# Shaping a nanobody against yeast dynein

A loop tyrosine, within reach of two of the nanobody's binding loops, marks this site on the cytoplasmic dynein heavy chain of Saccharomyces cerevisiae.

Target sequence: GSHMKSIQDCEPTILEAQRGVKNIKKQQLTEIRSMVNPPSGVKIVMEAVCAILGYQFSNWRDIQQFIRKDDFIHNIVHYDTTLHMKPQIRKYMEEEFLSDPNFTYETINRASKACGPLYQWVNAQINFSKCLENVDPLRQE

Starting nanobody: QVQLQESGGGLVQAGGSLRLSCAVSGIFRSIIFMYWYRQAPGKQRELVAIITSSGNTYYADSAKGRFTISRDNTKNTVYLQMDNLKPEDTAVYYCNADLLGDVYWGQGTQVTVSS

Folding the sequences together gives this model.
């Protein structure tokens, strides 16, 4: 019917977000990796990225170890939303992150310009997952 | 690296109960999402239950009200308590984690429910 969508209808936002993450400069990433006491906006967006990738870390040092891995950006850019971003993961992200009034583009991008694209990627993953519910009935909840 | 090992399967009469266990090696404490799946003969593998690191749970319609997923971080173990078992619950049950887009499976444990 009129509500049927293709995967291509859902893709533009996620593709833009992937490009944004690819364009994060190495020096910007190095600055985040070297922070001892990050602004809360940096910490929360990194927690959200880790959560989509399946991990919850209790402190910044563990997050630093994770984001210092050579494949950190690769894993974000090549994350296959249709395979891995289940509706239950989306609900977890909405409850744990989107409900926080400080989890906004403005707050996070002000804390670090490199984190703006990461926020956009997190938000795009959630929105793509919502969009896919209209394409694939097996994904509806 | 994560290794998953299921146990606790077996033969049980309809109406009975079993508790499945999944021993997790490696970085269990940091893993948010742990899953149980099952695969009956001739059918596709299907999701049964999810538990998060915060203790939130989700169940497939076929499992609601009868199955309970739980986790014990001190034992690095995820459980599936299965009550009021029915013959249609007969399947190989798999523990699963999805980390960095890599999917980790155990070898599975057979559950057989006789009528």
């Amino acid at each position: 019917g009129s509500h049927m969508k293709s995967i291509q209808d859902c893709e533009p936002t996620i593709l833009e977000a992937q490009r944004g993450v690819k364009n994060i400069k190495k020096q910007q990433l190095t600055e985040i990796r070297s922070m001892v006491n990050p602004p809360s906006g940096v910490k929360i967006v990194m927690e959200a990225v880790c959560a989509i990738l399946g991990y919850q870390f209790s402190n910044w040092r563990d997050i630093q170890q994770f984001i210092r891995k050579d494949d950190f950006i690769h894993n974000i850019v090549h994350y296959d939303t249709t395979l891995h971003m289940k509706p239950q993961i989306r609900k977890y992200m909405e409850e744990e992150f989107l409900s926080d009034p400080n989890f906004t583009y403005e707050t996070i991008n002000r804390a670090s310009k490199a984190c703006g694209p990461l926020y956009q990627w997190v938000n795009a993953q959630i929105n793509f997952s919502k969009c896919l519910e209209n394409v694939d009935p097996l994904r509806q909840e | 690296q994560v290794q998953l090992q299921e146990s606790g399967g077996g033969l049980v009469q309809a109406g009975g109960s079993l508790r499945l266990s999944c021993a997790v090696s490696g970085i269990f404490r940091s893993i948010i999402f742990m899953y149980w799946y099952r695969q009956a003969p001739g059918k596709q593998r299907e999701l049964v239950a999810i538990i998060t690191s915060s203790g939130n749970t989700y169940y497939a319609d076929s499992a609601k009200g009868r199955f309970t997923i739980s986790r014990d971080n001190t034992k690095n173990t995820v459980y599936l308590q299965m009550d009021n078992l029915k013959p249609e619950d007969t399947a190989v049950y798999y523990c699963n984690a999805d980390l960095l887009g890599d999917v980790y499976w155990g070898q599975g444990t057979q559950v057989t429910v006789s009528s």

All structures and the effects of all swaps are computed, not measured. Numbering is sequential along each chain and follows no antibody scheme.

Initially, the binder's CDR1 and CDR3 loops meet that tyrosine, target Y55, while CDR2 rests against target Q88 and Y92. Each design applies its swaps to the best design so far.

## Design 1

What does I to W at position 32 do?

Prediction: The modelled interface deteriorates sharply. In CDR1, I32 nestles among target A51, G54, Y55, Q56 and Y92, with a backbone hydrogen bond to G54. Tryptophan yields no reliable placement of the binder, probably because its double ring is too large for this niche.

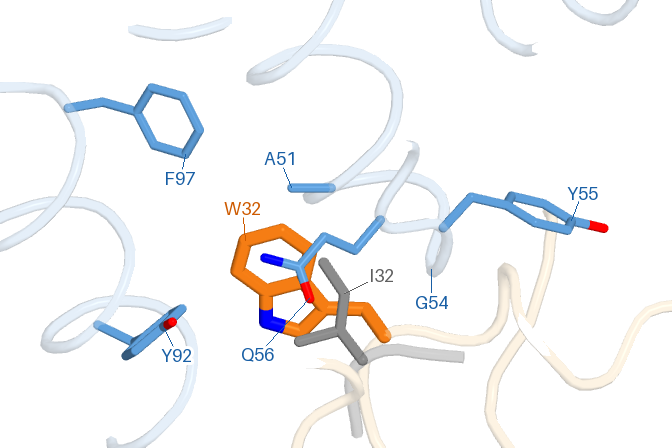
I to W at position 32 near target A51, Y55 and Y92, with the old side chain gray, the new one orange and target residues blue. The close-ups each come from a single predicted structure, whose polar contacts are dashed; the text follows the consensus of the predictions, so the two can differ.

## Design 2

How do L to M at position 99 and L to Y at position 100 fare?

Prediction: These CDR3 swaps are expected to impair binding. M99 still lies against target G54 and Y55. Y100 keeps target L53 but trades Y55 and F66 for N75, H78, Y79 and H84, and binder G101 loses its hydrogen bond to target H84. The new contacts apparently fail to repay the losses, though neither swap can be blamed alone.

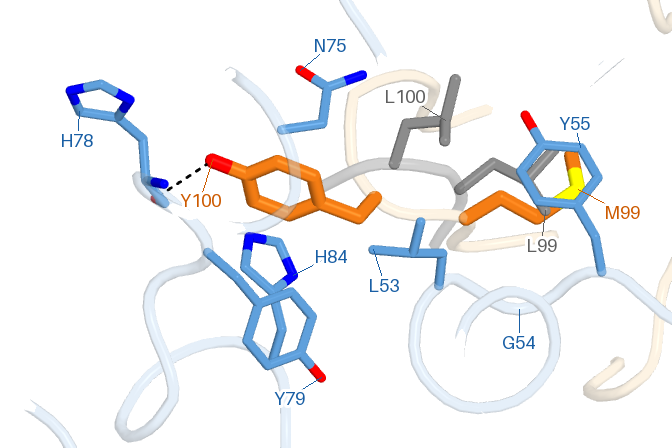
L to M at position 99 and L to Y at position 100, near target L53, Y55 and H84.

## Design 3

What about L to A at position 99?

Prediction: The nanobody is less likely to bind, by the model. Alanine retains target Y55 but lets go of G54, and binder G101 again loses its bond to target H84. Although binder F33 picks up target G54, leucine may seat CDR3 better.

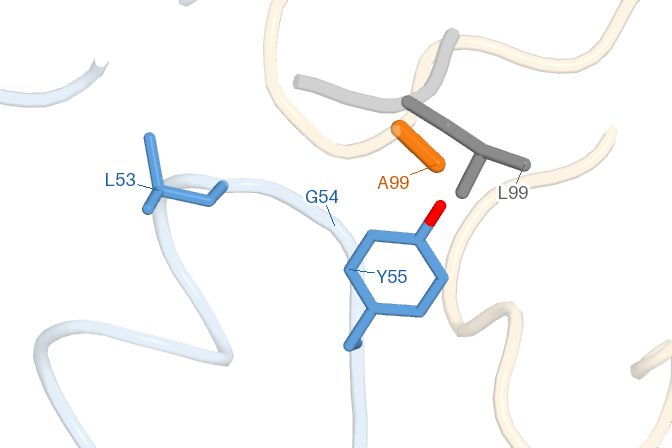
L to A at position 99, beside target L53, G54 and Y55.

## Design 4

What follows from F to Y at position 33?

Prediction: Modelled binding is severely impaired. F33 in CDR1 presses against target I89 and Y92, whereas the variant finds no convincing fit. The added hydroxyl may be costly to bury against this hydrophobic patch.

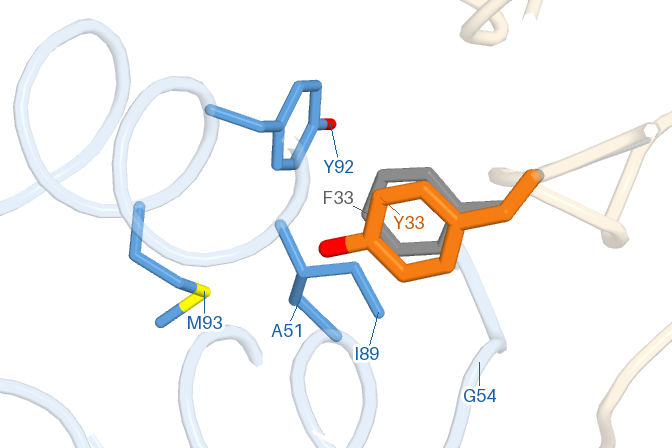
F to Y at position 33, near target I89, Y92 and M93.

## Design 5

How does S to R at position 30 combine with Y to L at position 35?

Prediction: The modelled interface deteriorates greatly. Binder S30 pairs its backbone with target Q56 and touches F57, while binder Y35 leans on target K86. The variant has no dependable pose, so the two effects cannot be separated.

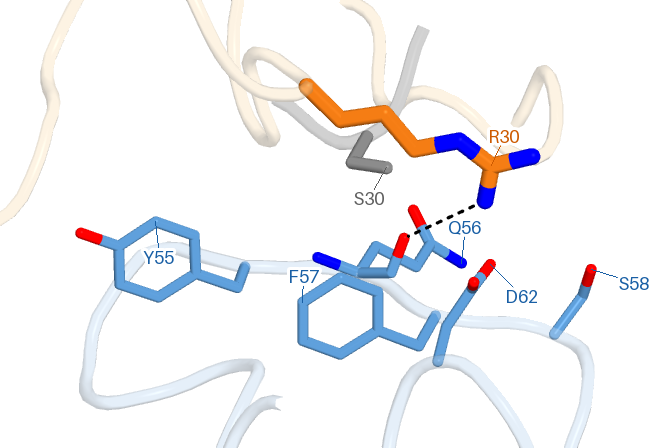
S to R at position 30, near target Q56, F57 and D62.

## Design 6

What comes of I to L at position 32 with V to D at position 103?

Prediction: The modelled interface improves, and both swaps are carried forward. L32 keeps the backbone bond to target G54 and the packing against A51, Y55, Q56 and Y92. D103 in CDR3, like the valine, only grazes target H84, and binder L100 gains target N75. Leucine's different branching may suit the niche, but either swap could be responsible.

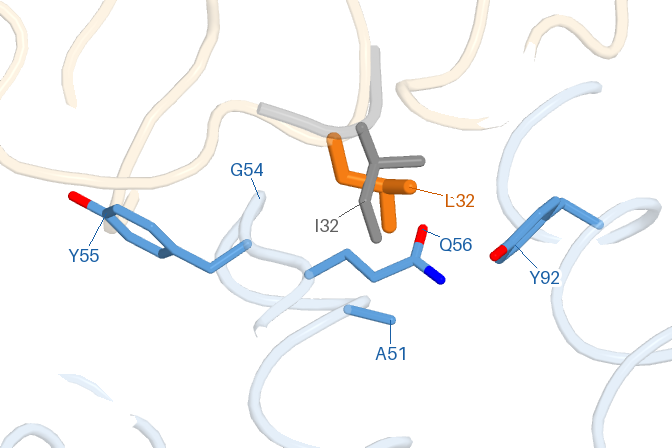
I to L at position 32, among target A51, G54, Y55, Q56 and Y92.

## Design 7

What happens with Y to R at position 35 and D to V at position 98?

Prediction: Binding becomes far less likely, by the model, and no trustworthy complex emerges. D98 in CDR3 makes a hydrogen bond to target H84 and a salt bridge with K86. Valine's side chain can make neither, and arginine may repel that lysine, so both swaps are plausible causes.

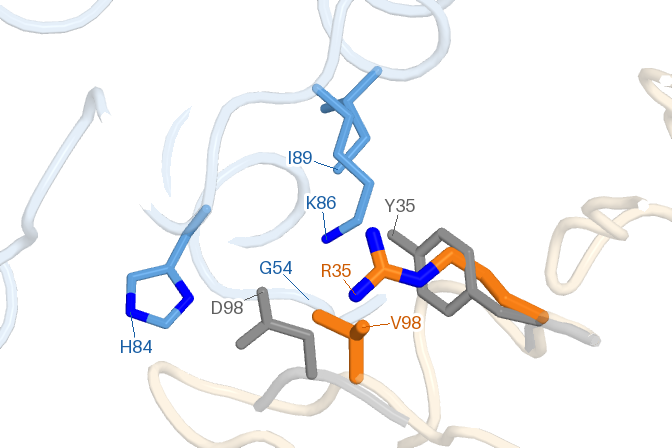
Y to R at position 35 and D to V at position 98, laid onto the earlier pose near target H84 and K86.

## Design 8

How do I to H at position 31 and L to W at position 32 fare?

Prediction: The pair is expected to impair binding greatly, leaving the pose uncertain. Binder I31 only brushes target G54, whereas L32 fills the niche beside target Y55 and Y92. Design 1 suggests that tryptophan alone could account for the loss.

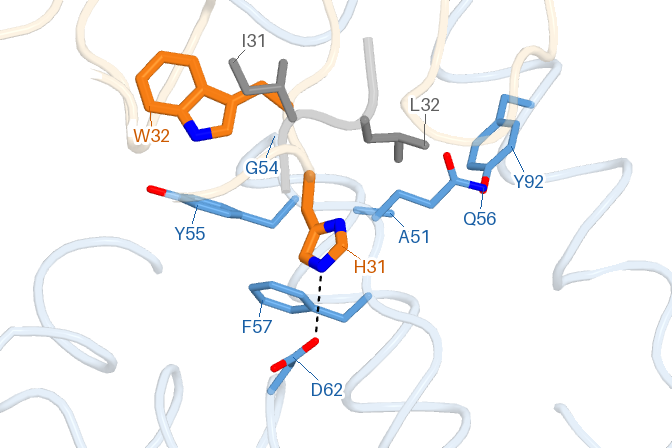
I to H at position 31 and L to W at position 32, near target G54, Y55 and Y92.

## Design 9

What about F to H at position 33 with I to L at position 50?

Prediction: The modelled interface deteriorates badly, with no settled arrangement. Binder F33 normally covers target I89 and Y92, and I50 in CDR2 meets target Q88. A more polar ring at 33 may be unwelcome, as in design 4, though L50 could contribute.

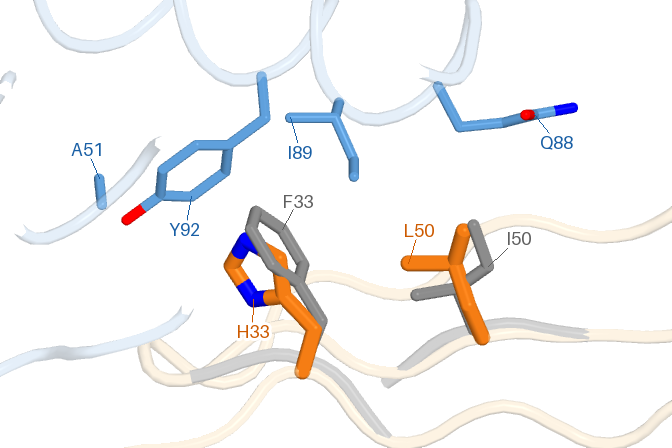
F to H at position 33 and I to L at position 50, laid onto the earlier pose near target Q88, I89 and Y92.

## Design 10

What does R to F at position 29 do?

Prediction: The nanobody is much less likely to bind, by the model. R29 in CDR1 has no consistent target partner, yet the variant docks differently, with F29 skimming target Q88. Direct contacts do not explain the loss.

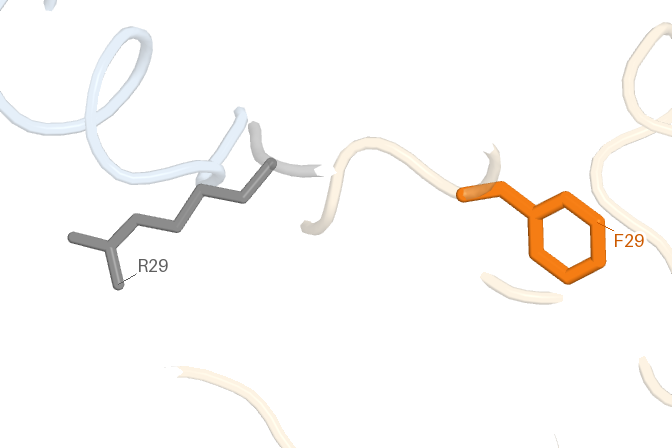
R to F at position 29, with the old binder laid onto the new pose.

## Design 11

What follows from Y to F at position 58?

Prediction: The modelled interface is essentially unchanged, and the swap is not kept. Either ring at this CDR2 position rests on target Q88, suggesting that the hydroxyl adds little.

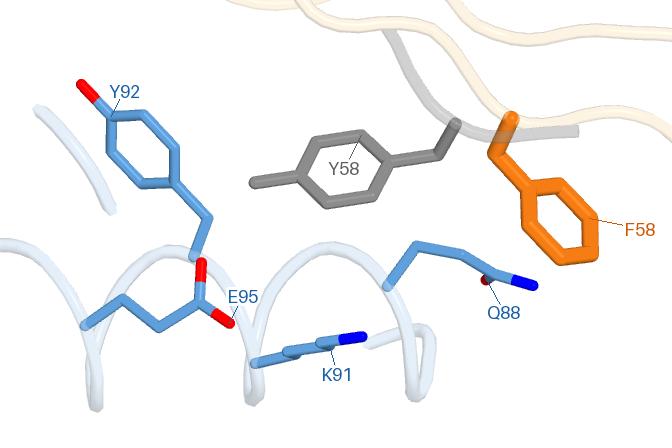
Y to F at position 58, near target Q88, K91, Y92 and E95.

## Design 12

How does N to F at position 56 fare?

Prediction: Expected binding stays about level, so asparagine remains. N56 in CDR2 scarcely reaches target E96, and phenylalanine finds no lasting contact, so little seems lost or gained.

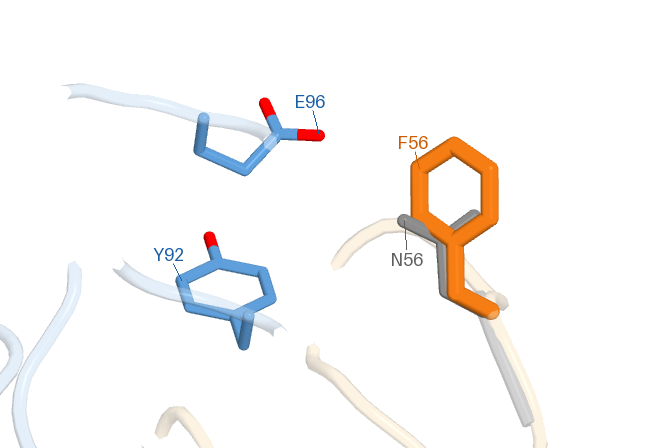
N to F at position 56, near target Y92 and E96.

## Design 13

What comes of L to V at position 32 with D to Y at position 103?

Prediction: The nanobody is about as likely to bind, by the model, and neither swap is adopted. V32 keeps the backbone bond to target G54 but loses A51. Y103 lies against target H84 and hydrogen bonds to the L83 backbone. The effects may cancel, or both may be small.

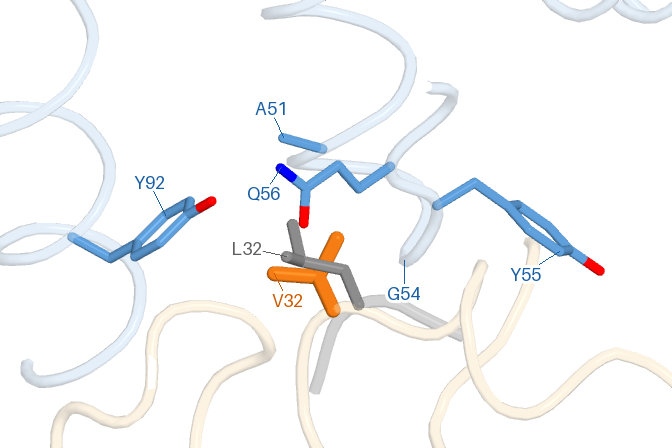
L to V at position 32, among target A51, G54, Y55, Q56 and Y92.

## Design 14

What happens with Y to V at position 35?

Prediction: The modelled interface holds roughly steady, and tyrosine stays. The shorter valine loses target K86, but binder Y37 now meets that lysine and may compensate.

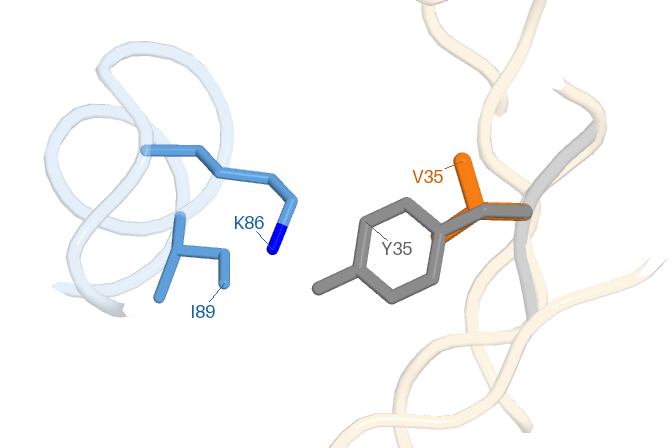
Y to V at position 35, near target K86 and I89.

## Design 15

What does N to R at position 56 do?

Prediction: The swap is expected to improve binding and joins the best design so far. Where asparagine hardly met target E96, arginine lies along Y92 and E96 and forms salt bridges with E95 and E96. Since phenylalanine brought no gain, positive charge and reach probably matter more than bulk.

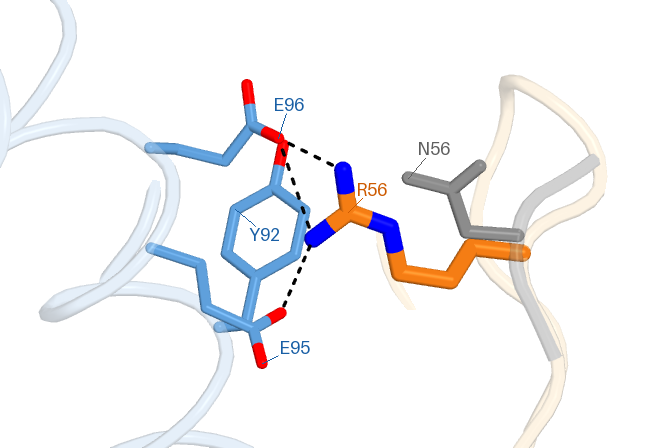
N to R at position 56, near target Y92, E95 and E96.

## Design 16

How does Y to D at position 35 combine with G to N at position 101?

Prediction: The modelled interface deteriorates steeply. D35 gains a salt bridge with target K86, and binder Y58 a hydrogen bond to target E95. In CDR3, N101 bonds to the backbone of target D80, replacing glycine's backbone bond to H84. These contacts do not explain so large a drop. Losing glycine's conformational freedom or stripping water from aspartate might contribute.

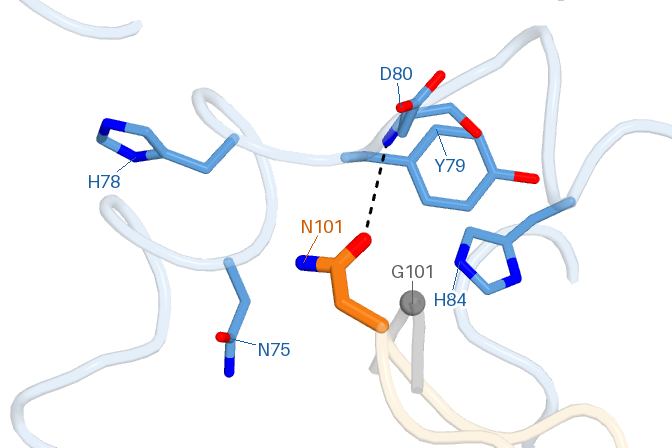
G to N at position 101, near target Y79, D80 and H84.

## Design 17

What follows from S to T at position 30?

Prediction: Binding is far less likely, by the model. T30 preserves the backbone bond to target Q56 but loses F57. Its extra methyl may disturb how CDR1 sits, and crowding here would also fit design 5.

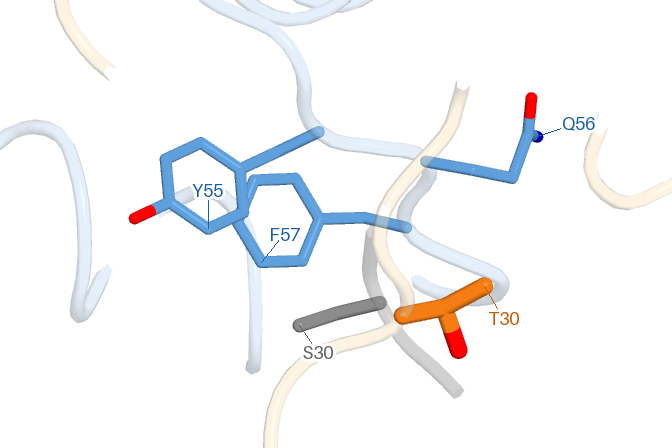
S to T at position 30, beside target Y55, Q56 and F57.

## The best design

Design 15 is the best overall, with a confidently modelled interface and much better predicted binding than the start. It carries I to L at position 32, N to R at position 56 and V to D at position 103.

Final sequence: QVQLQESGGGLVQAGGSLRLSCAVSGIFRSILFMYWYRQAPGKQRELVAIITSSGRTYYADSAKGRFTISRDNTKNTVYLQMDNLKPEDTAVYYCNADLLGDDYWGQGTQVTVSS

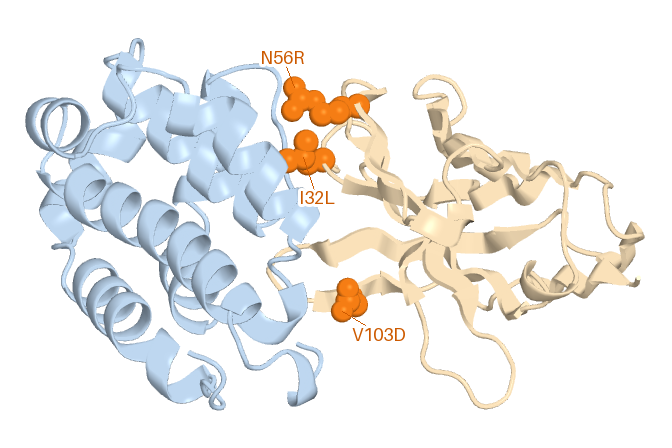
The final complex, with the target pale blue, the binder pale orange and side chains that differ from the start as orange spheres.

## What this target wants

The predictions favor backbone hydrogen bonds from binder positions 30, 32 and 100 to target Q56, G54 and L53, surrounded by close hydrophobic packing. That means serine at 30, a modest aliphatic side chain such as leucine at 32, phenylalanine at 33 and leucines at 99 and 100.

They also favor binder R56 facing target E95 and E96. Binder D98 and G101 look worth keeping beside target H84, although they, like L100, were changed only in pairs. Position 35 tolerates valine, and 58 phenylalanine.

The model argues against tryptophan at 32, more polar rings at 33, added bulk at 30, alanine at 99 and phenylalanine at 29.